A binder for this site on the Cupin 2 conserved barrel domain protein faces a surface of mixed chemistry. Acidic side chains, a lysine and a histidine lie among aliphatic and aromatic groups, spread over strands, loops and helix. Covering nonpolar surface is generally favorable, but burying a charge strips away its water, a cost that new polar interactions must repay.

The target sequence is: MEREEFTQILAREGFKEVVTVTREPDGFLDAHTHPFEAKALILRGELQIKTGSAEQTYQAGQVFHLFADEPHSETYGPEGVAYLVGRK

The starting binder is a nanobody for which no reliable binding pose is predicted: QVQLQESGGGLVQAGGSLRLSCAGSGRGSRLYRAAWFRQAPGKEREFVSSINVELGFAVYRDSVKGRFTIARDNAANAVYLQMNSLKPEDTAVYYCAAETVASTRTYWGQGTQVTVSS

Structure prediction before any mutation:
Amino acid sequence: MEREEFTQILAREGFKEVVTVTREPDGFLDAHTHPFEAKALILRGELQIKTGSAEQTYQAGQVFHLFADEPHSETYGPEGVAYLVGRK
Amino acid sequence: QVQLQESGGGLVQAGGSLRLSCAGSGRGSRLYRAAWFRQAPGKEREFVSSINVELGFAVYRDSVKGRFTIARDNAANAVYLQMNSLKPEDTAVYYCAAETVASTRTYWGQGTQVTVSS
């Protein structure tokens, strides 16, 4: 998915806060929650998200979604990750 | 086009059980991920549970672990929330939210009322 198309999706779905996030190579963020719903387009690198026992890996052009307060952990690839995220 | 329909809410005494259902309908409605949220009067909507429909793995908020079970029924294009050992604190409108295989869009149901009397 391209950035322009993704930005239009965020606007249509009411995601008011849009930011770019960058994470360090080979890093991880242990299991946590946040009070906002998140939808993000991977711009470069790789991100693995674990929800419960489910793991999914996302690369550039792919979109991930987390429900508000959904418990998850994050693992970043060998080149880190950058993603454009909408929050609401 | 895609619609989510919740059902199974009602009035139950504390300690009782209810099973909520969320069925997807319409073109492109095959569920990919789903979640239950709830909102009590005067409170913000809160996450209850989610499931990856493809893999069957579930996540729960701490206050419902061991009492609630989320499950899928791919043949019915539905997810269920089995709620056991209900407490008055579980009283809320329960909402289904889902992503489909065909779209990155999140769909929401209109909600079903659960009332737990002491």

Residues are numbered sequentially along each chain, not by an antibody scheme. All structures and outcomes here are computed, and none has been tested by experiment. Each round applies one or more replacements to the best design so far and is judged against it.

In the first round, S50R, applied to the binder's CDR2, yields a looser predicted binder. A small hydroxyl side chain gives way to a long cationic one. Neither version settles into a trustworthy pose, so contacts cannot explain the difference, and the starting design stands.

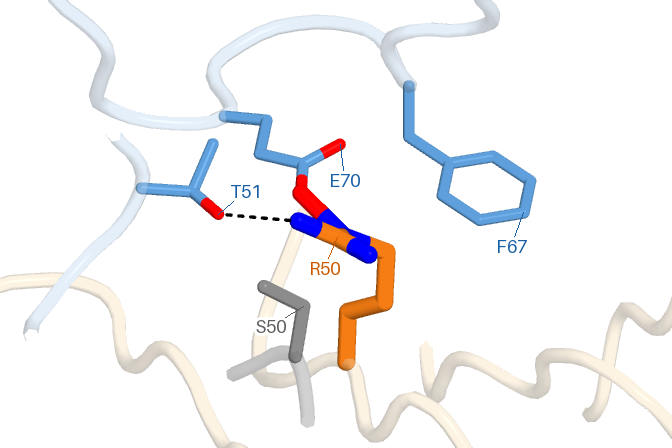
Binder S50R near target T51, F67 and E70, with the old side chain gray, the new one orange and target residues blue. Each close-up shows one of several predicted models, with close polar atoms joined by dashes; the text follows the consensus of the predictions, so the two can differ.

Assuming the binder acquires R33K+A35L+F57T, as in round two, the complex is expected to be less stable. CDR1 keeps its positive charge and gains aliphatic bulk, while CDR2 loses an aromatic ring. The pose remains uncertain, and no single replacement can be blamed.

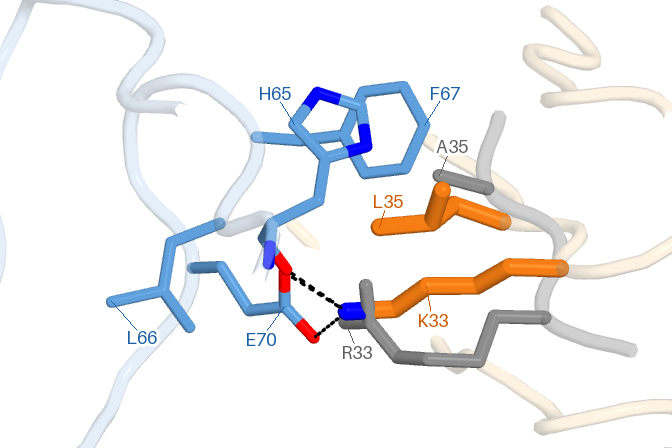
Binder R33K and A35L with target H65, L66, F67 and E70.

For round three, the model says that A35I+N52H+F57I weakens the interface. Branched hydrocarbon enters both CDR1 and CDR2, and an imidazole replaces an amide, but there is again no dependable geometry to interpret.

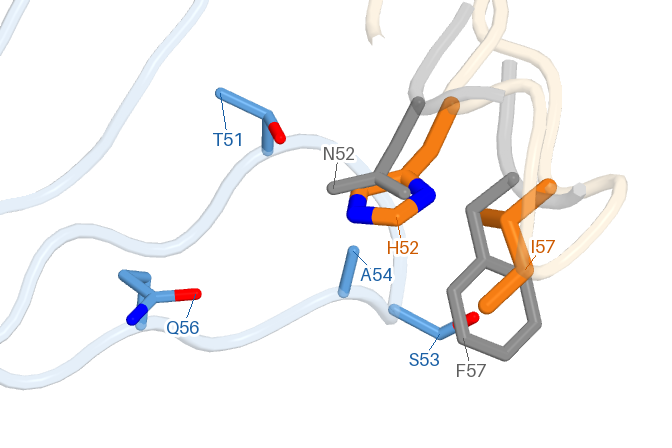
Binder F57I and N52H with target T51, S53, A54 and Q56.

The outcome of A35S+S50R+L55G, in round four, is a predicted loss of binding. The arginine returns, now with an added hydroxyl in CDR1 and a flexible glycine in CDR2. This variant also lacks a well-defined pose and is set aside.

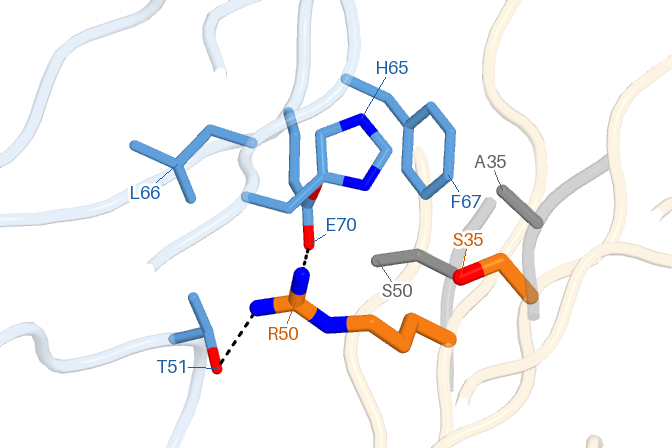
Binder S50R and A35S with target T51, H65, L66, F67 and E70.

Round five applies E99F to CDR3 and yields a tighter predicted binder. A credible pose now emerges, with the new phenyl ring resting against target H65, L66 and F67. Plausibly, this patch accepts a nonpolar ring more readily than a carboxylate, which is costly to bury and may be repelled by the site's acidic residues. E99F is carried forward.

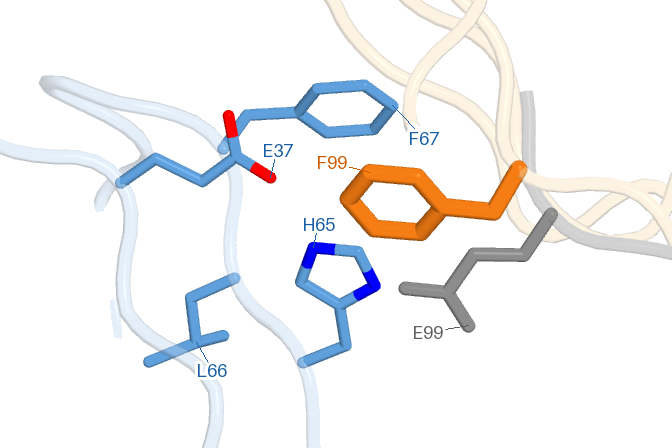
Binder E99F with target E37, H65, L66 and F67.

If the binder then acquires F99Y, in round six, the modelled complex becomes less stable. The pose that placed the ring on target H65, L66 and F67 is no longer assured. Since tyrosine adds only a hydroxyl, the likely inference is that the tip of the ring has no room or no partner for a polar group. Phenylalanine stays.

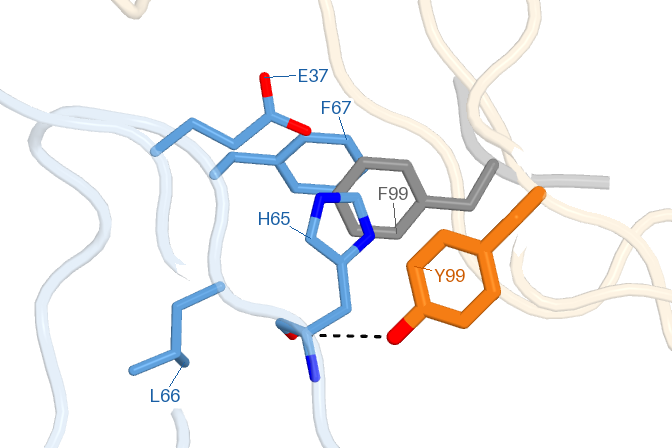
Binder F99Y with target E37, H65, L66 and F67.

In round seven, the model indicates that A34F greatly weakens the interface. This CDR1 alanine only grazes target F67, and with phenylalanine the binder cannot be placed reliably. The added bulk seems poorly tolerated in this sequence context, though so marginal a contact does not reveal why.

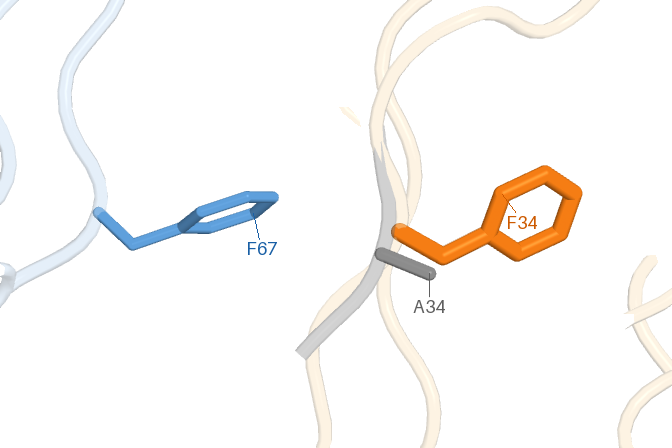
Binder A34F with target F67.

The computed outcome of V59P+F99P+T106I, in round eight, is a large loss of binding. Beforehand, binder V59 lies against target T51 and P71, binder F99 covers target H65 to F67, and binder T106 hydrogen-bonds to target E37. Afterwards no convincing pose remains. Prolines constrain the backbone and isoleucine lacks a hydroxyl, so any of these replacements could be responsible.

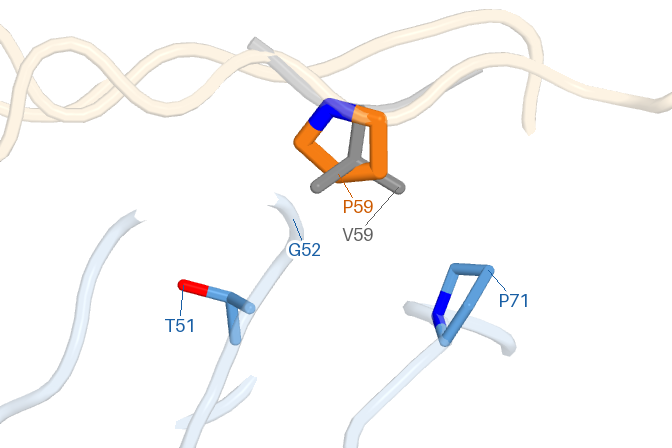
Binder V59P, laid onto the earlier design's pose, with target T51, G52 and P71.

S50D, applied in round nine, yields a looser predicted binder. Binder S50 sits against target F67 and hydrogen-bonds to target E70, whereas the aspartate variant has no settled pose. Putting a carboxylate beside that glutamate probably exchanges a hydrogen bond for charge repulsion.

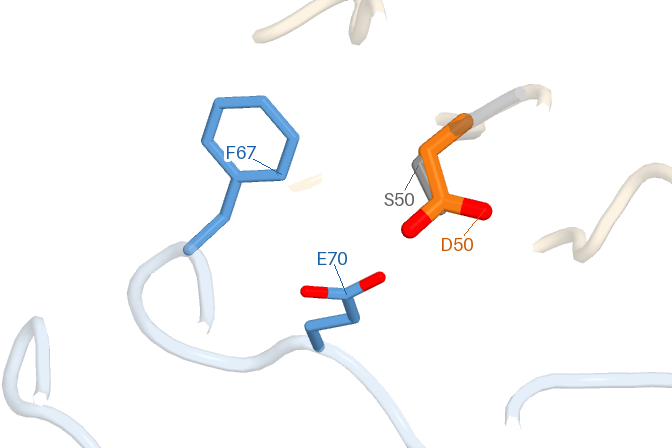
Binder S50D with target F67 and E70.

With R105K in CDR3, in round ten, the complex is expected to be about as stable as before. The arginine leans on target E13, while the lysine only brushes target E13 and K39. Both carry a positive charge, which suggests that the precise shape of the cation matters little here. The best design so far keeps its arginine.

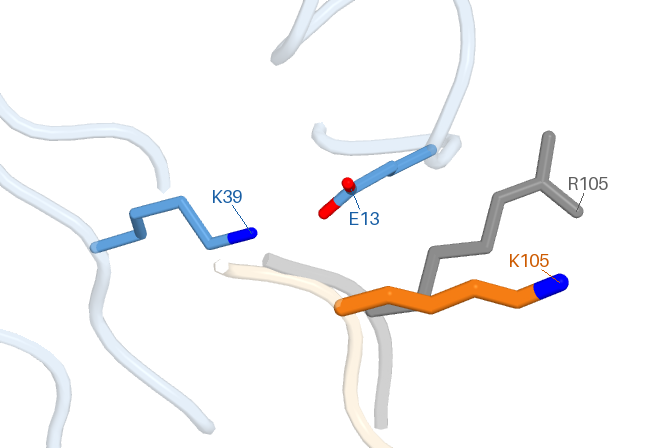
Binder R105K with target E13 and K39.

According to the model, S50N in round eleven sharply weakens the interface. The arrangement that held the serine against target F67 and E70 becomes doubtful. Asparagine is neutral, so repulsion cannot be the whole explanation at this position. Arginine, aspartate and asparagine are all larger than serine, which points to limited space, although arginine was tried only before a pose had emerged.

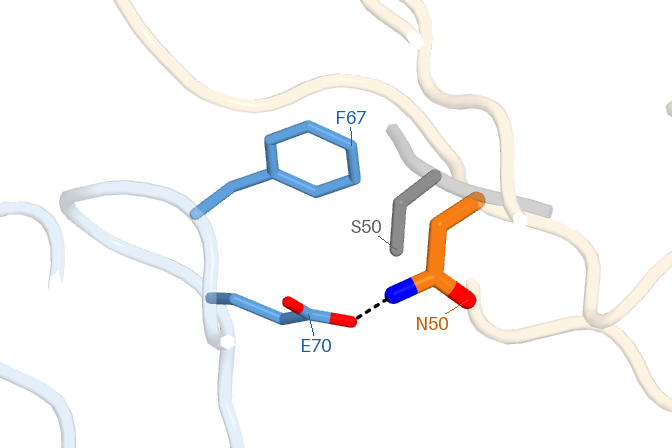
Binder S50N with target F67 and E70.

The outcome of A34F+F57A+T104Y, in round twelve, is a large predicted gain in binding. In CDR3, T104 hydrogen-bonds to target E13 and K39. Tyrosine gives up those side-chain bonds, keeps the backbone hydrogen bond to K39, and reaches a nonpolar patch formed by target M1, I9 and V63. Binder A57 still meets target S53 and A54, as the phenylalanine did, and binder F34 makes only glancing contact with target F67. Elsewhere, binder R33 gains a hydrogen bond to target H65, binder L55 gains contact with target A54, and binder F99 trades target F67 for K39.

Burial of the nonpolar patch is an attractive explanation, but the replacements arrive together and none can take sole credit. A34F was strongly unfavorable alone, so its effect either depends on its companions or is outweighed by them. All three are carried forward.

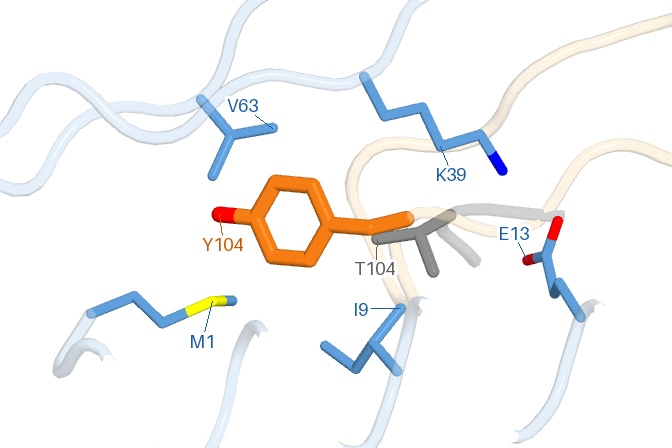
Binder T104Y with target M1, I9, E13, K39 and V63.

A97G, applied at the base of CDR3 in round thirteen, yields a looser predicted binder. The alanine methyl presses on target F67, which glycine scarcely reaches. Binder W108 picks up contact with that ring, but packing is lost between binder Y104 and target I9, and between binder T106 and target E37. The methyl may both fill space and steady the loop, and it is retained.

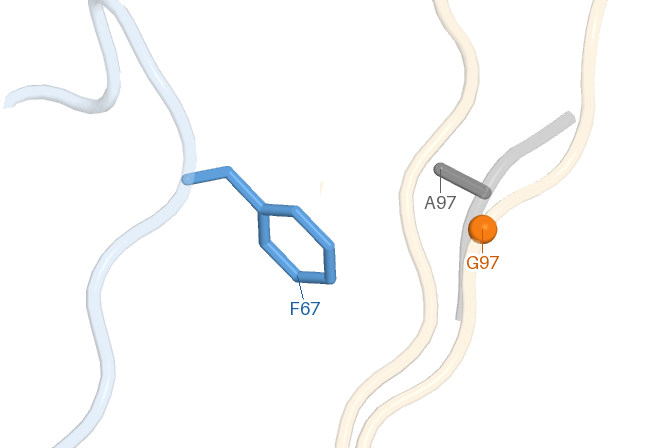
Binder A97G with target F67.

Assuming the binder acquires Y32V, in round fourteen, the complex is predicted to be more stable. Neither residue at this CDR1 position makes persistent contact with the target, so the contacts do not explain the gain. An indirect effect on the loop bearing binder R33 is possible, but remains conjecture. Y32V joins the best design so far.

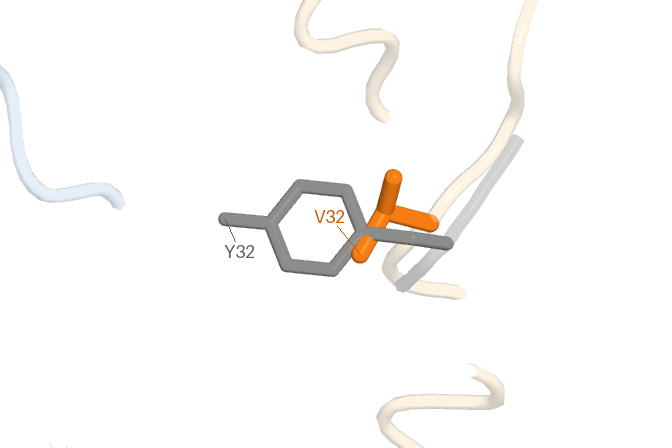
Binder Y32V, with no target residue close enough to be drawn.

For round fifteen, the model says that R33K+A58P+F99P severely weakens the interface. Binder R33 hydrogen-bonds to the backbone and side chain of target H65, lies against H65 and F67, and forms a salt bridge with target E70. Binder A58 skims target G52, and binder F99 rests on target K39 and H65. The variant has no reliable pose. Lysine cannot reproduce the spread of donors on a guanidinium, and the prolines may distort their loops, but these effects cannot be separated.

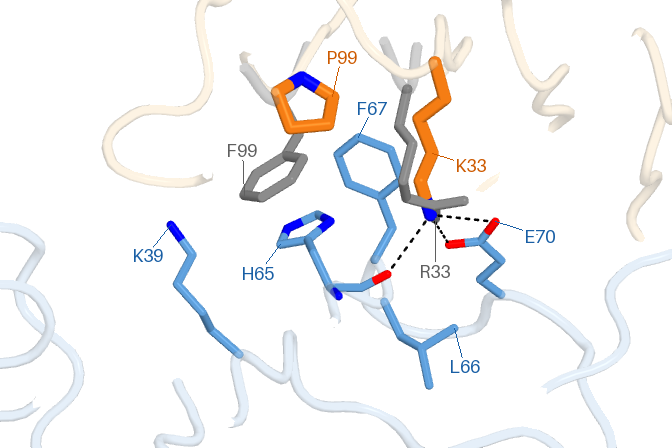
Binder R33K and F99P with target K39, H65, L66, F67 and E70.

The outcome of R33H, in round sixteen, is a predicted loss of binding. Histidine still contacts target H65 and F67 and hydrogen-bonds to H65 and E70, but the salt bridge and the bond to the target backbone disappear. Binder L55 also leaves target Q56. New contacts from binder A97 to target F67 and from binder T106 to target H65 do not compensate, suggesting that arginine's reach and charge matter.

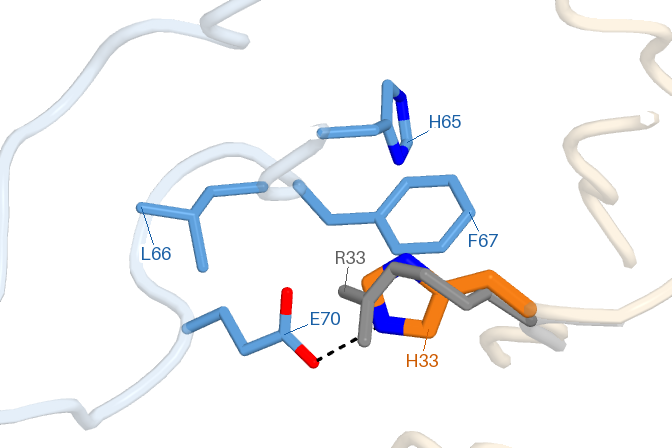
Binder R33H with target H65, L66, F67 and E70.

F34L+L55Y+Y104N, applied in round seventeen, yields a much looser predicted binder. Binder positions 34 and 55 keep their target partners. Binder N104 retains target M1, V63 and the backbone bond to K39, but no longer reaches I9. Added packing of binder N52, A57 and A97 on target A54, S53 and F67, respectively, does not offset the change. A short polar amide is probably a poor cover for the nonpolar patch, although the other replacements may contribute.

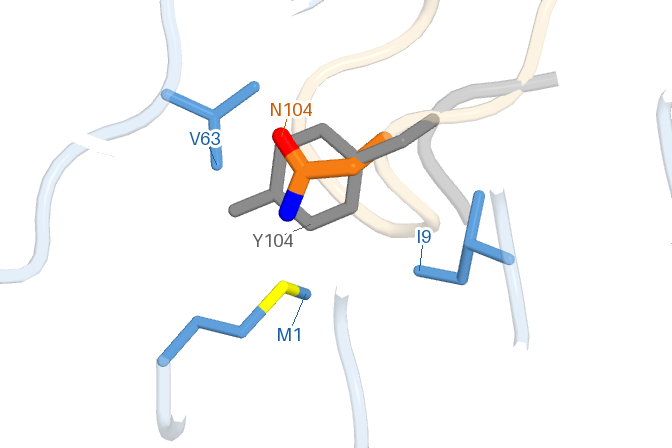
Binder Y104N with target M1, I9 and V63.

The best design overall is that of round fourteen, which carries Y32V+A34F+F57A+E99F+T104Y and is predicted to bind far better than the start, with a confidently modelled interface.

Its sequence is: QVQLQESGGGLVQAGGSLRLSCAGSGRGSRLVRFAWFRQAPGKEREFVSSINVELGAAVYRDSVKGRFTIARDNAANAVYLQMNSLKPEDTAVYYCAAFTVASYRTYWGQGTQVTVSS

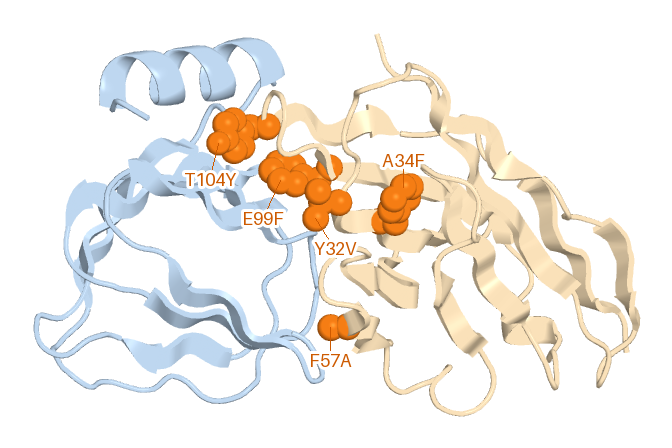
The whole final complex, with the target pale blue, the binder pale orange and the side chains that differ from the start as orange spheres.

The predictions favor a binder organized around target H65, F67 and E70. On the binder, this means arginine at 33 to link that histidine and glutamate, a small serine at 50 to hydrogen-bond to the glutamate, and phenylalanine at 99 to lie against target H65 and K39. Binder A35 and the framework residue F37 flank target F67, and alanine is preferred to glycine at binder position 97. Framework F47 covers target D69 to P71, while binder L55, A57 and V59 supply nonpolar contact across target T51, A54, Q56 and P71.

In CDR3, the favored designs extend a tyrosine from position 104 to target M1, I9 and V63, though its contribution is never isolated. Binder T106 offers a hydroxyl to target E37 and K39, and either arginine or lysine serves at binder position 105. Away from the contacts, valine is preferred to tyrosine at 32. The predictions disfavor larger side chains at binder position 50, a carboxylate or phenolic hydroxyl at 99, and histidine at 33. They also disfavor prolines at 58, 59 and 99, with the caution that these appear only in combination, and that a replacement can fare very differently in different company.